Q: What chemical problem does this site pose?

A: The target, an Ecp2 effector protein-like domain-containing protein from Pleosporales, presents loops rich in proline and glycine beside strands bearing polar and charged side chains. A binder has to cover nonpolar surface while compensating polar groups for the water they lose. All structures and outcomes here come from computation, not measurement.

Q: The target sequence is: MKTDLALSRPFLIKMHIPTFSLAVFATLTTAQDFCTSNASTPGYCELLSFTDRTLNVTSPPSSSDCQDACRGVLGEAGDWSVDFKGKPPGYIQNMVGSPCGFSMGRAPGQPLEYAFLISNQDIVGILAEVVRRFAGVHGGEVAAEGRVRCGDSEGVWYVR

The starting minibinder, 63 residues long, is: MYEKFYEALNKADEAIYEEFRAEMVEKYGDDDYYDLMSDDGPEMDELPELALENLKEVLARNA

The two are predicted to dock like this:
Amino acid sequence: MKTDLALSRPFLIKMHIPTFSLAVFATLTTAQDFCTSNASTPGYCELLSFTDRTLNVTSPPSSSDCQDACRGVLGEAGDWSVDFKGKPPGYIQNMVGSPCGFSMGRAPGQPLEYAFLISNQDIVGILAEVVRRFAGVHGGEVAAEGRVRCGDSEGVWYVR
Amino acid sequence: MYEKFYEALNKADEAIYEEFRAEMVEKYGDDDYYDLMSDDGPEMDELPELALENLKEVLARNA
């Protein structure tokens, strides 16, 4: 009578170890997202529009290429100068090289002669949003263009 | 060659520029037009000269 009750209690305690899915552990911890903005140093530009251009570009970059571009941008010190003074109509300033390059042209309604600053965090934010919106639609490749307002100035950006 | 192309482009009003851009994209594609207008320049060495000739035609049609 005494030995039967003692054996059942220790066995139940061992069976309460919680089981967690190893798939969540294995799939979520291995990738680093270099296009994540630093919340303590936010961008100051307003993102006005995004247009998918992936089918218009011959060799669109991958989302992996855009991760490398974000890492390069965040490695630069200071804000980026965009300067259209003395430049012809339609001029495009190349700022981040391919693959997944970033460049800027004049926006409609702006003066012919103007310049402004855009932050690292703004560029990274544009790259992140381009990938988020369009890469999945195209099997992981993406190219886009859009508009941005930085202070009182507006520009057209290109990712390709 | 870019100097002559840029000089001619600076003479174009908005309507001429838009007609020129549309023709260049149609003839050479979006990638080659983008490269022409980028400060890195096109891979196709002859493209600035071809662009200048196309712009002169657009200017002449609208004179």
């Amino acid at each position: 009578m005494k030995t039967d009750l003692a054996l059942s209690r220790p066995f139940l305690i061992k069976m309460h170890i919680p089981t967690f899915s190893l798939a969540v552990f294995a799939t979520l911890t291995t990738a680093q997202d270099f296009c994540t903005s630093n919340a303590s140093t936010p961008g100051y530009c307003e993102l006005l529009s995004f247009t998918d251009r992936t089918l218009n570009v011959t060799s669109p970059p991958s989302s992996s290429d855009c991760q490398d571009a974000c890492r390069g941008v965040l490695g630069e010190a200071g804000d980026w100068s965009v300067d259209f003074k003395g430049k012809p109509p339609g001029y495009i300033q190349n700022m981040v090289g391919s693959p997944c390059g970033f460049s800027m042209g004049r926006a409609p309604g702006q003066p012919l002669e103007y310049a402004f600053l855009i932050s690292n965090q703004d560029i990274v934010g544009i790259l992140a949003e381009v990938v988020r919106r369009f890469a999945g639609v195209h099997g992981g490749e993406v190219a886009a263009e859009g508009r941005v307002r930085c202070g009182d100035s507006e520009g057209v950006w290109y990712v390709r | 060659m870019y100097e002559k192309f840029y000089e001619a482009l600076n003479k174009a009003d908005e309507a001429i520029y838009e007609e020129f851009r549309a023709e260049m994209v149609e003839k050479y594609g979006d990638d080659d037009y983008y490269d022409l207008m980028s400060d890195d320049g096109p891979e196709m060495d002859e493209l600035p000269e071809l662009a200048l000739e196309n712009l002169k035609e657009v200017l002449a049609r609208n004179a």

What do the binder mutations N10M and S38T do in the first round?

A: The variant is predicted to bind far better and becomes the parent sequence. In helix 1, N10 touches target P88, while M10 also reaches G86 and K87, and binder L9 joins in against P88. In a binder loop, S38 only grazes the target, whereas T38 rests against its I92. Added nonpolar contact probably helps, though neither mutation can be credited alone.

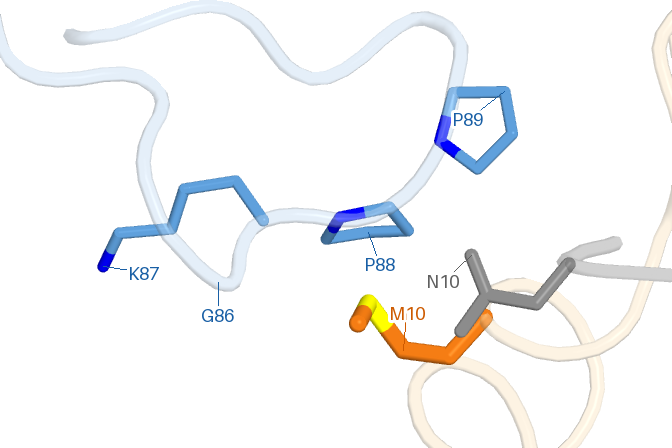
N10M is shown near target G86, K87, P88 and P89, with the old side chain gray, the new one orange and target residues blue. Dashes in these pictures mark polar contacts in a single prediction; a bond that most other predictions lack is treated as absent in the text.

Q: What about Y34E with M37L, in helix 3?

A: This pair ranks far worse. Y34 lies against target I92, Y158 and R160 and hydrogen-bonds to S103. M37 covers target G90 and I92, pairing backbones with the latter. The variant cannot be placed reliably, so its contacts are unknown.

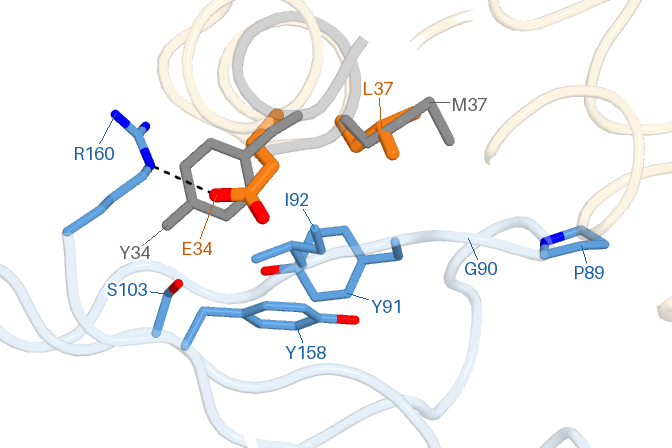
Y34E and M37L are shown with target G90, I92, S103, Y158 and R160.

Q: And Y34I with D40Y?

A: Predicted binding is much worse, with no dependable pose. Isoleucine is hydrophobic but lacks tyrosine's ring and hydroxyl. Binder loop residue D40 hydrogen-bonds to target N94 in the starting design, so either replacement could matter.

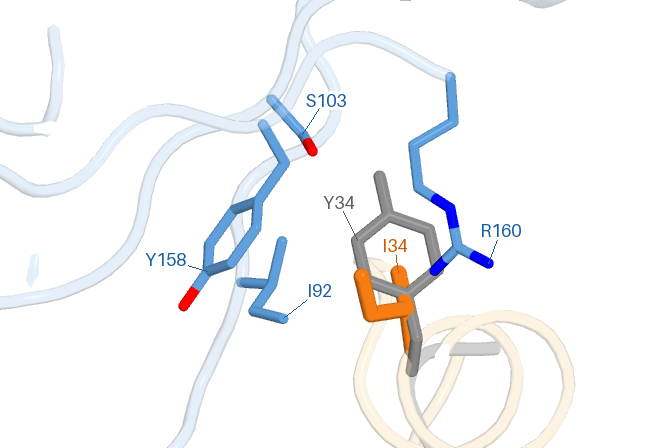
Y34I appears among target I92, S103, Y158 and R160.

Q: How does M37Q fare alone?

A: It is predicted to be severely damaging. No trustworthy bound arrangement emerges, but a polar amide plausibly suits target G90 and I92 less well than methionine's nonpolar chain.

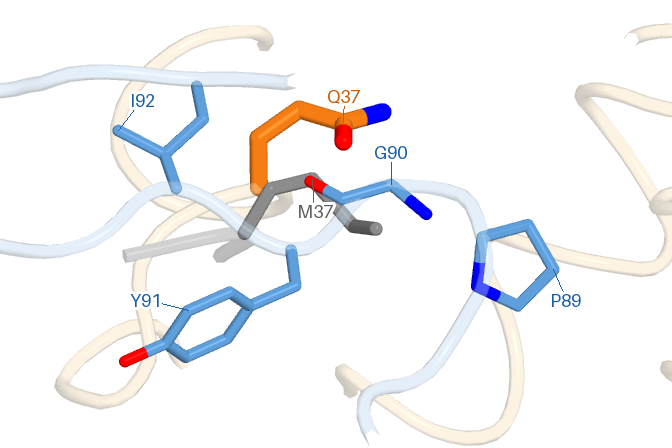
M37Q is drawn beside target P89, G90, Y91 and I92.

Q: What happens with Y17M, in helix 2?

A: It ranks far better and is carried forward. Y17 touches target P89 and G90, while M17 keeps only P89. Elsewhere, binder E14 gains a hydrogen bond to the backbone of target G109, and binder T38 reaches target N94, although M10 leaves target G86 and K87. A slimmer, flexible side chain may let the binder settle differently.

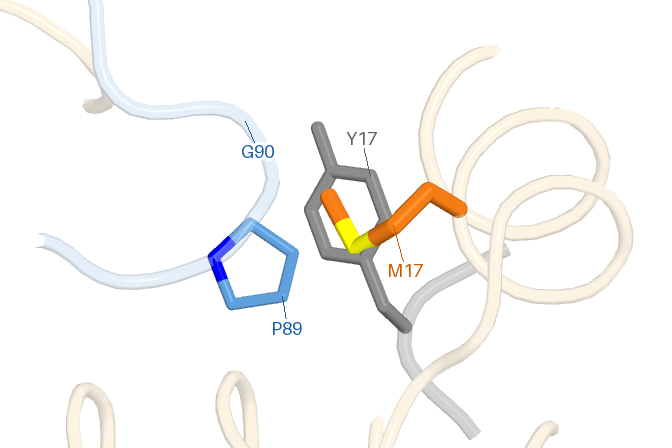
Y17M is shown next to target P89 and G90.

Q: How about E14L with D39V?

A: Together they are predicted to bind far worse. In helix 2, E14 touches target P108 and bonds to G109, whereas L14 merely brushes that loop. Binder loop residue D39 hydrogen-bonds to target Y91 and the N94 backbone. V39 loses those bonds, despite touching target Y91 and Q93 and pairing backbones with I92. Removing side-chain hydrogen-bond acceptors is a likely cost.

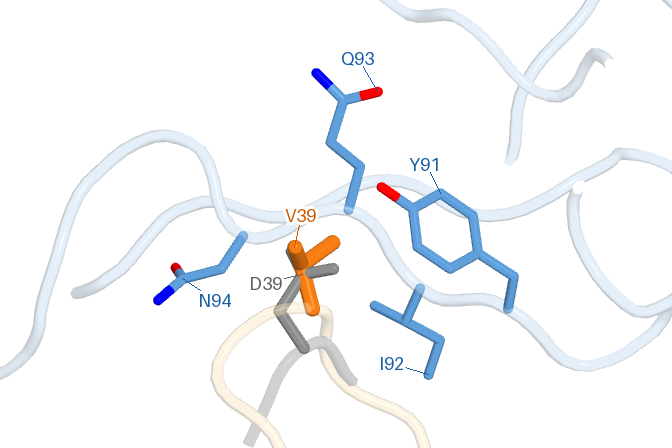
D39V appears with target Y91, I92, Q93 and N94.

Q: What comes of D30K and Y34D, both in helix 3?

A: The variant ranks far worse. D30 forms a salt bridge with target R160; K30 instead pairs with target E145 but approaches the positive R53. D34 keeps only target Y158 among the tyrosine's partners and sits near the negative E145. Binder E14 also loses its backbone partner's hydrogen bond. Repulsion and lost packing may both contribute.

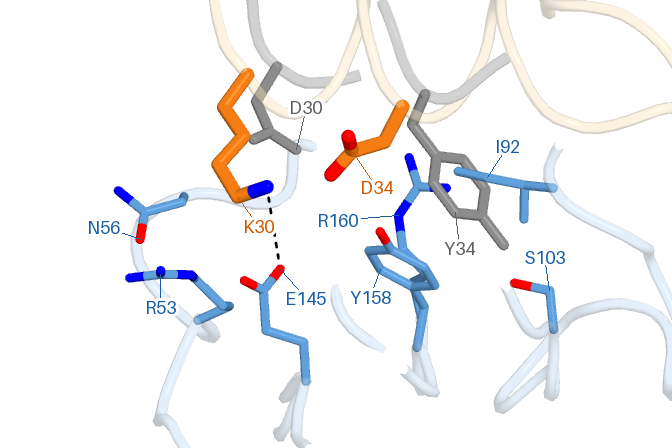
D30K and Y34D are drawn with target R53, I92, E145, Y158 and R160.

Q: And D31W with M37I?

A: The prediction is much worse binding, without a reliable pose. In helix 3, D31 touches target V57, hydrogen-bonds to the side chain and backbone of T58, and forms a salt bridge with R160. Tryptophan cannot reproduce that network, though branched isoleucine at binder position 37 may also fit poorly.

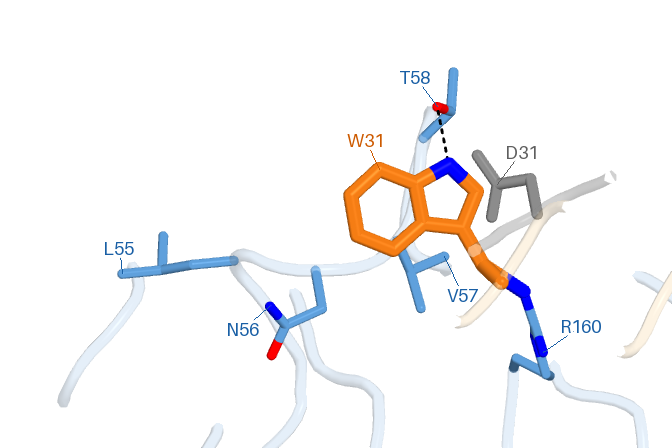
D31W is shown near target N56, V57, T58 and R160.

Q: What does Y6V do in helix 1?

A: It is predicted to be tolerated, ranking about level, so the parent sequence stays. Both side chains touch target P88, suggesting that the ring is dispensable. Binder D39 loses its bond to the target N94 backbone at no evident cost.

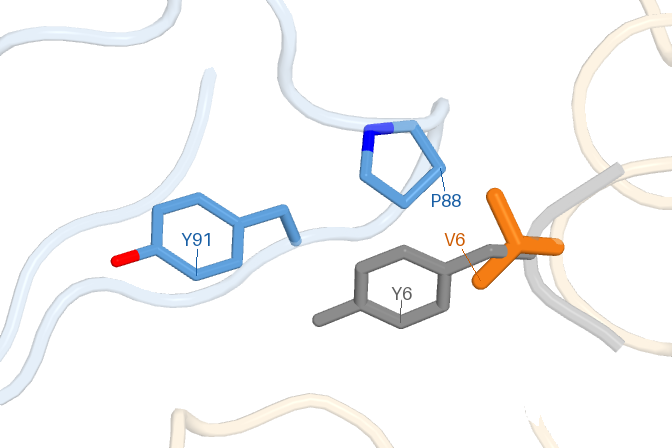
Y6V appears beside target P88 and Y91.

Q: How does the round with D30W and D39T go?

A: It ranks far worse. W30 spreads over target R53, N56, Y158 and R160 but forfeits the salt bridge. T39 still touches target Y91 and pairs backbones with I92, yet loses the aspartate's hydrogen bonds. New salt bridges, from binder R21 to target E145 and binder D35 to target R160, apparently fail to compensate.

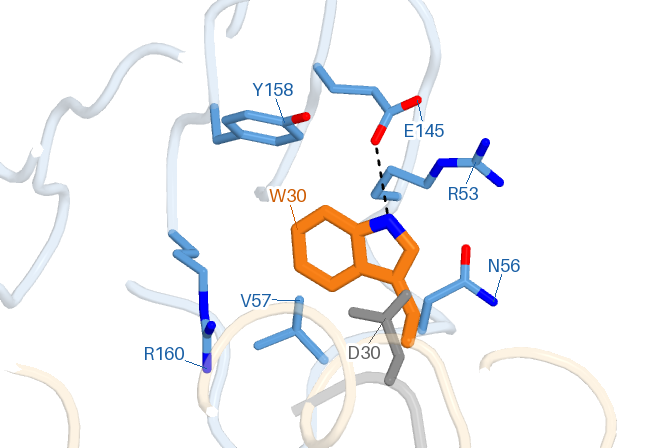
D30W is drawn among target R53, N56, Y158 and R160.

Q: What about M10A with Y34F?

A: This variant is predicted to bind worse. F34 retains the ring's packing but cannot hydrogen-bond to target S103, while A10 gives up target P88 and scarcely reaches P89. The drop is milder than in the other rounds so far that replace Y34, which hints that the ring matters, although the accompanying mutations differ.

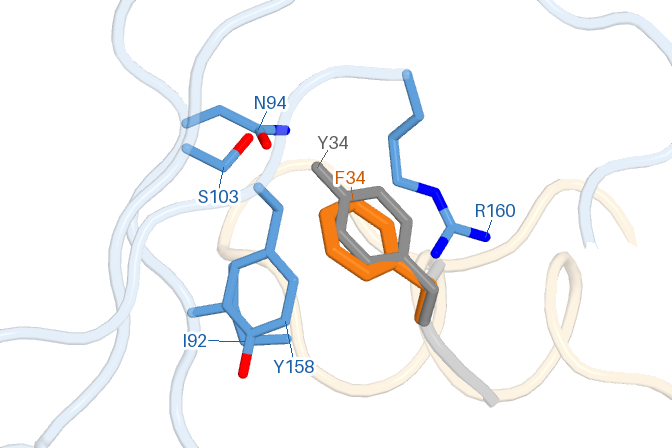
Y34F is shown with target I92, S103, Y158 and R160.

Q: And A12G with Y34S?

A: They are predicted to be very damaging, and the binder's placement is uncertain. A12, in a binder loop, only skims target P89. Serine is probably too small to fill the tyrosine's place, and glycine may loosen the backbone.

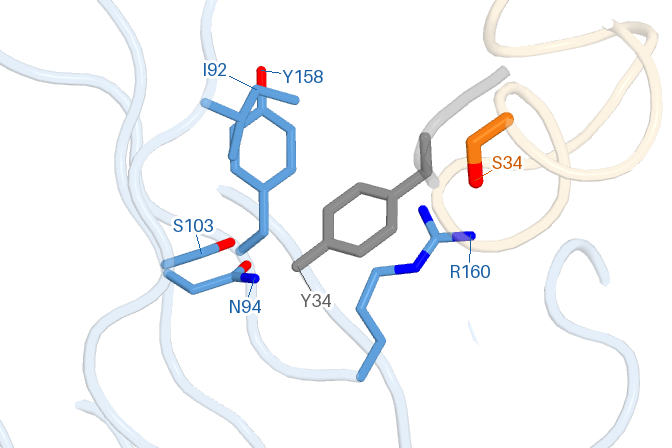
Y34S, laid onto the parent sequence's pose, appears near target I92, S103, Y158 and R160.

Q: What follows from Y34Q and T38R?

A: The design ranks far worse. Q34 touches target Y158 and R160 but loses I92 and the S103 hydrogen bond. R38 keeps threonine's partners, target I92 and N94. The lost contacts point toward position 34, though arginine's bulk and charge could also hurt.

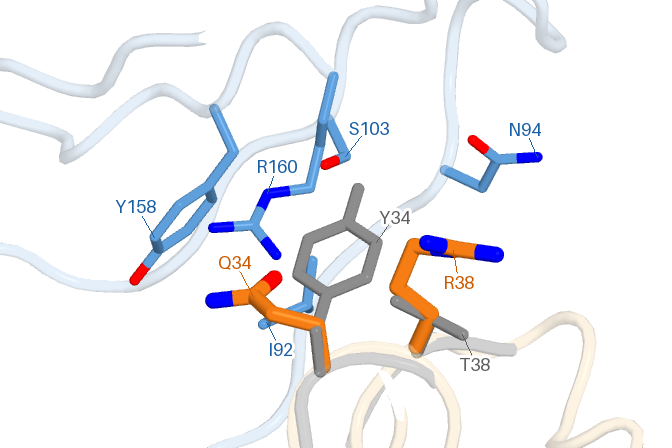
Y34Q and T38R are drawn with target I92, N94, S103, Y158 and R160.

Q: What if Y34Q accompanies M37Q?

A: Modelled binding is again far worse. Q34 retains the tyrosine's packing partners and hydrogen-bonds to target R160 instead of S103, while Q37 keeps methionine's contacts. The contacts alone explain little; polar amides may be poor cover for target I92.

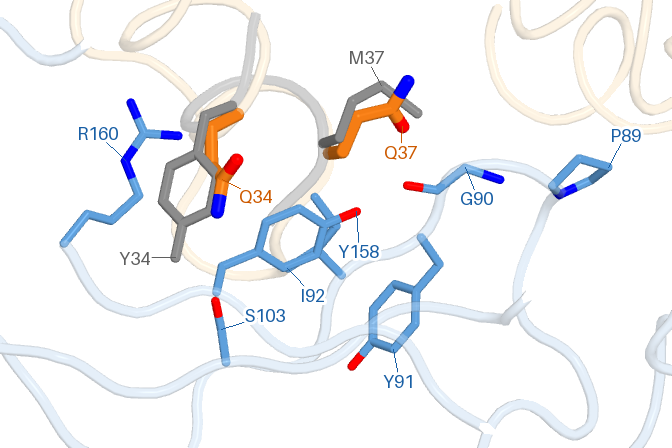
Y34Q and M37Q appear alongside target G90, I92, S103, Y158 and R160.

Q: How do A12V and D30G fare?

A: They rank far worse, with no convincing pose. Glycine removes the carboxylate that pairs with target R160 and may destabilize helix 3. The valine's effect cannot be separated out.

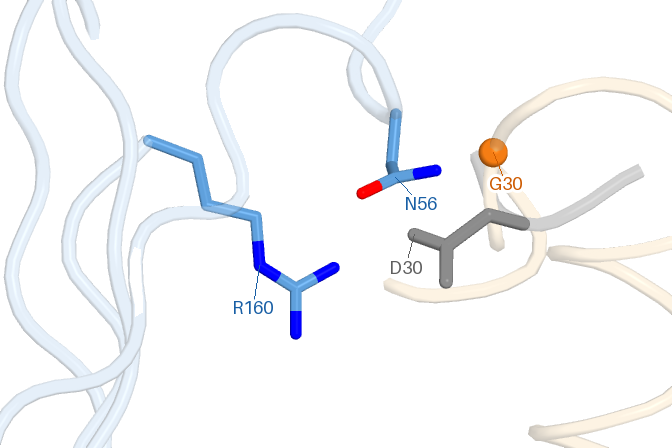
D30G is shown beside target N56 and R160.

Q: What does E14D do alone?

A: It is predicted to be tolerated, with little change in rank, and is not kept. The shorter acid preserves the contact with target P108 and the bond to G109. Binder R21 gains a salt bridge with target E145, while binder D39 loses its bond to the target N94 backbone.

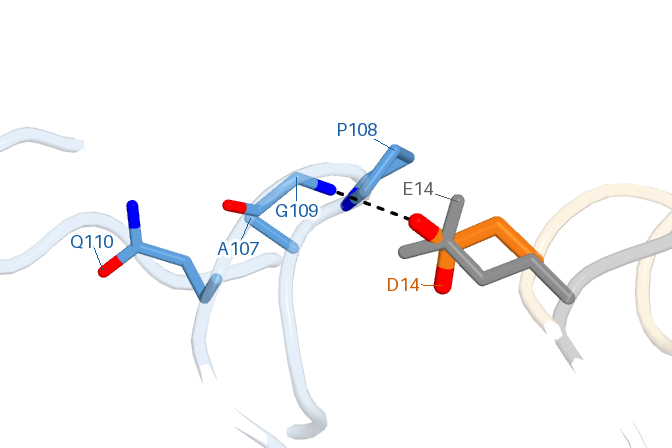
E14D is drawn against target A107, P108, G109 and Q110.

Q: And Y6V together with E14D?

A: The combination is predicted to be advantageous and becomes the parent sequence. V6 keeps target P88, and D14 adds a salt bridge with target R106 to the P108 and G109 contacts. Binder R21 and D39 change as in the previous round. The bridge to R106 may explain the gain, but neither mutation improves the ranking alone.

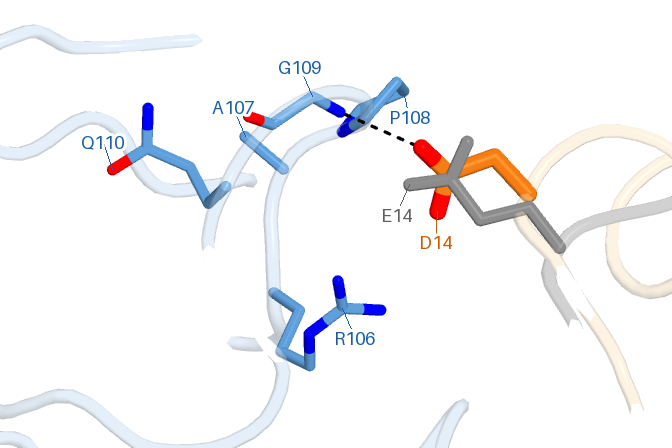
E14D appears with target R106, P108 and G109.

Q: Which design ranks best overall?

A: The one carrying Y6V, N10M, E14D, Y17M and S38T. Its interface is modelled with confidence, and it is predicted to bind far better than the start. Its sequence is: MYEKFVEALMKADDAIMEEFRAEMVEKYGDDDYYDLMTDDGPEMDELPELALENLKEVLARNA

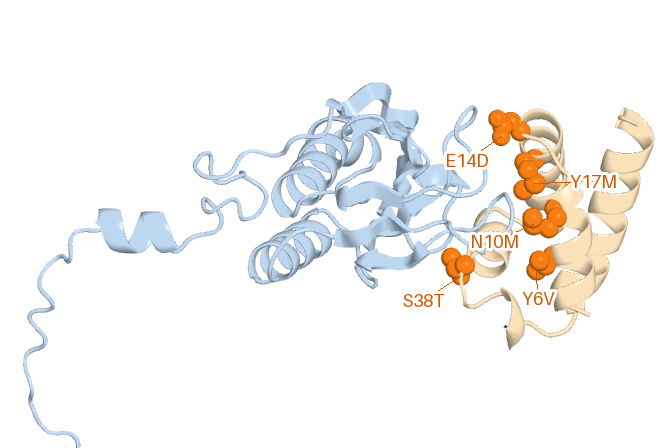
The whole final complex shows the target in pale blue and the binder in pale orange, with side chains that differ from the start as orange spheres.

Q: What does this target want from a binder?

A: The predictions favor nonpolar side chains around the target's P88 and P89, supplied by binder V6, L9, M10 and M17. Around target I92, they favor binder M37, T38 and Y34, whose hydroxyl also reaches target S103.

They also favor acids at the surrounding positions: binder D30 and D31 facing target R53, T58 and R160, binder D14 facing target R106 and G109, and binder D39 facing target Y91.

They disfavor glutamine at binder position 37 and prefer methionine to tyrosine at 17. Every variant that replaces Y34 or removes one of those acidic groups ranks worse, so such changes look best avoided, although that evidence comes entirely from paired mutations.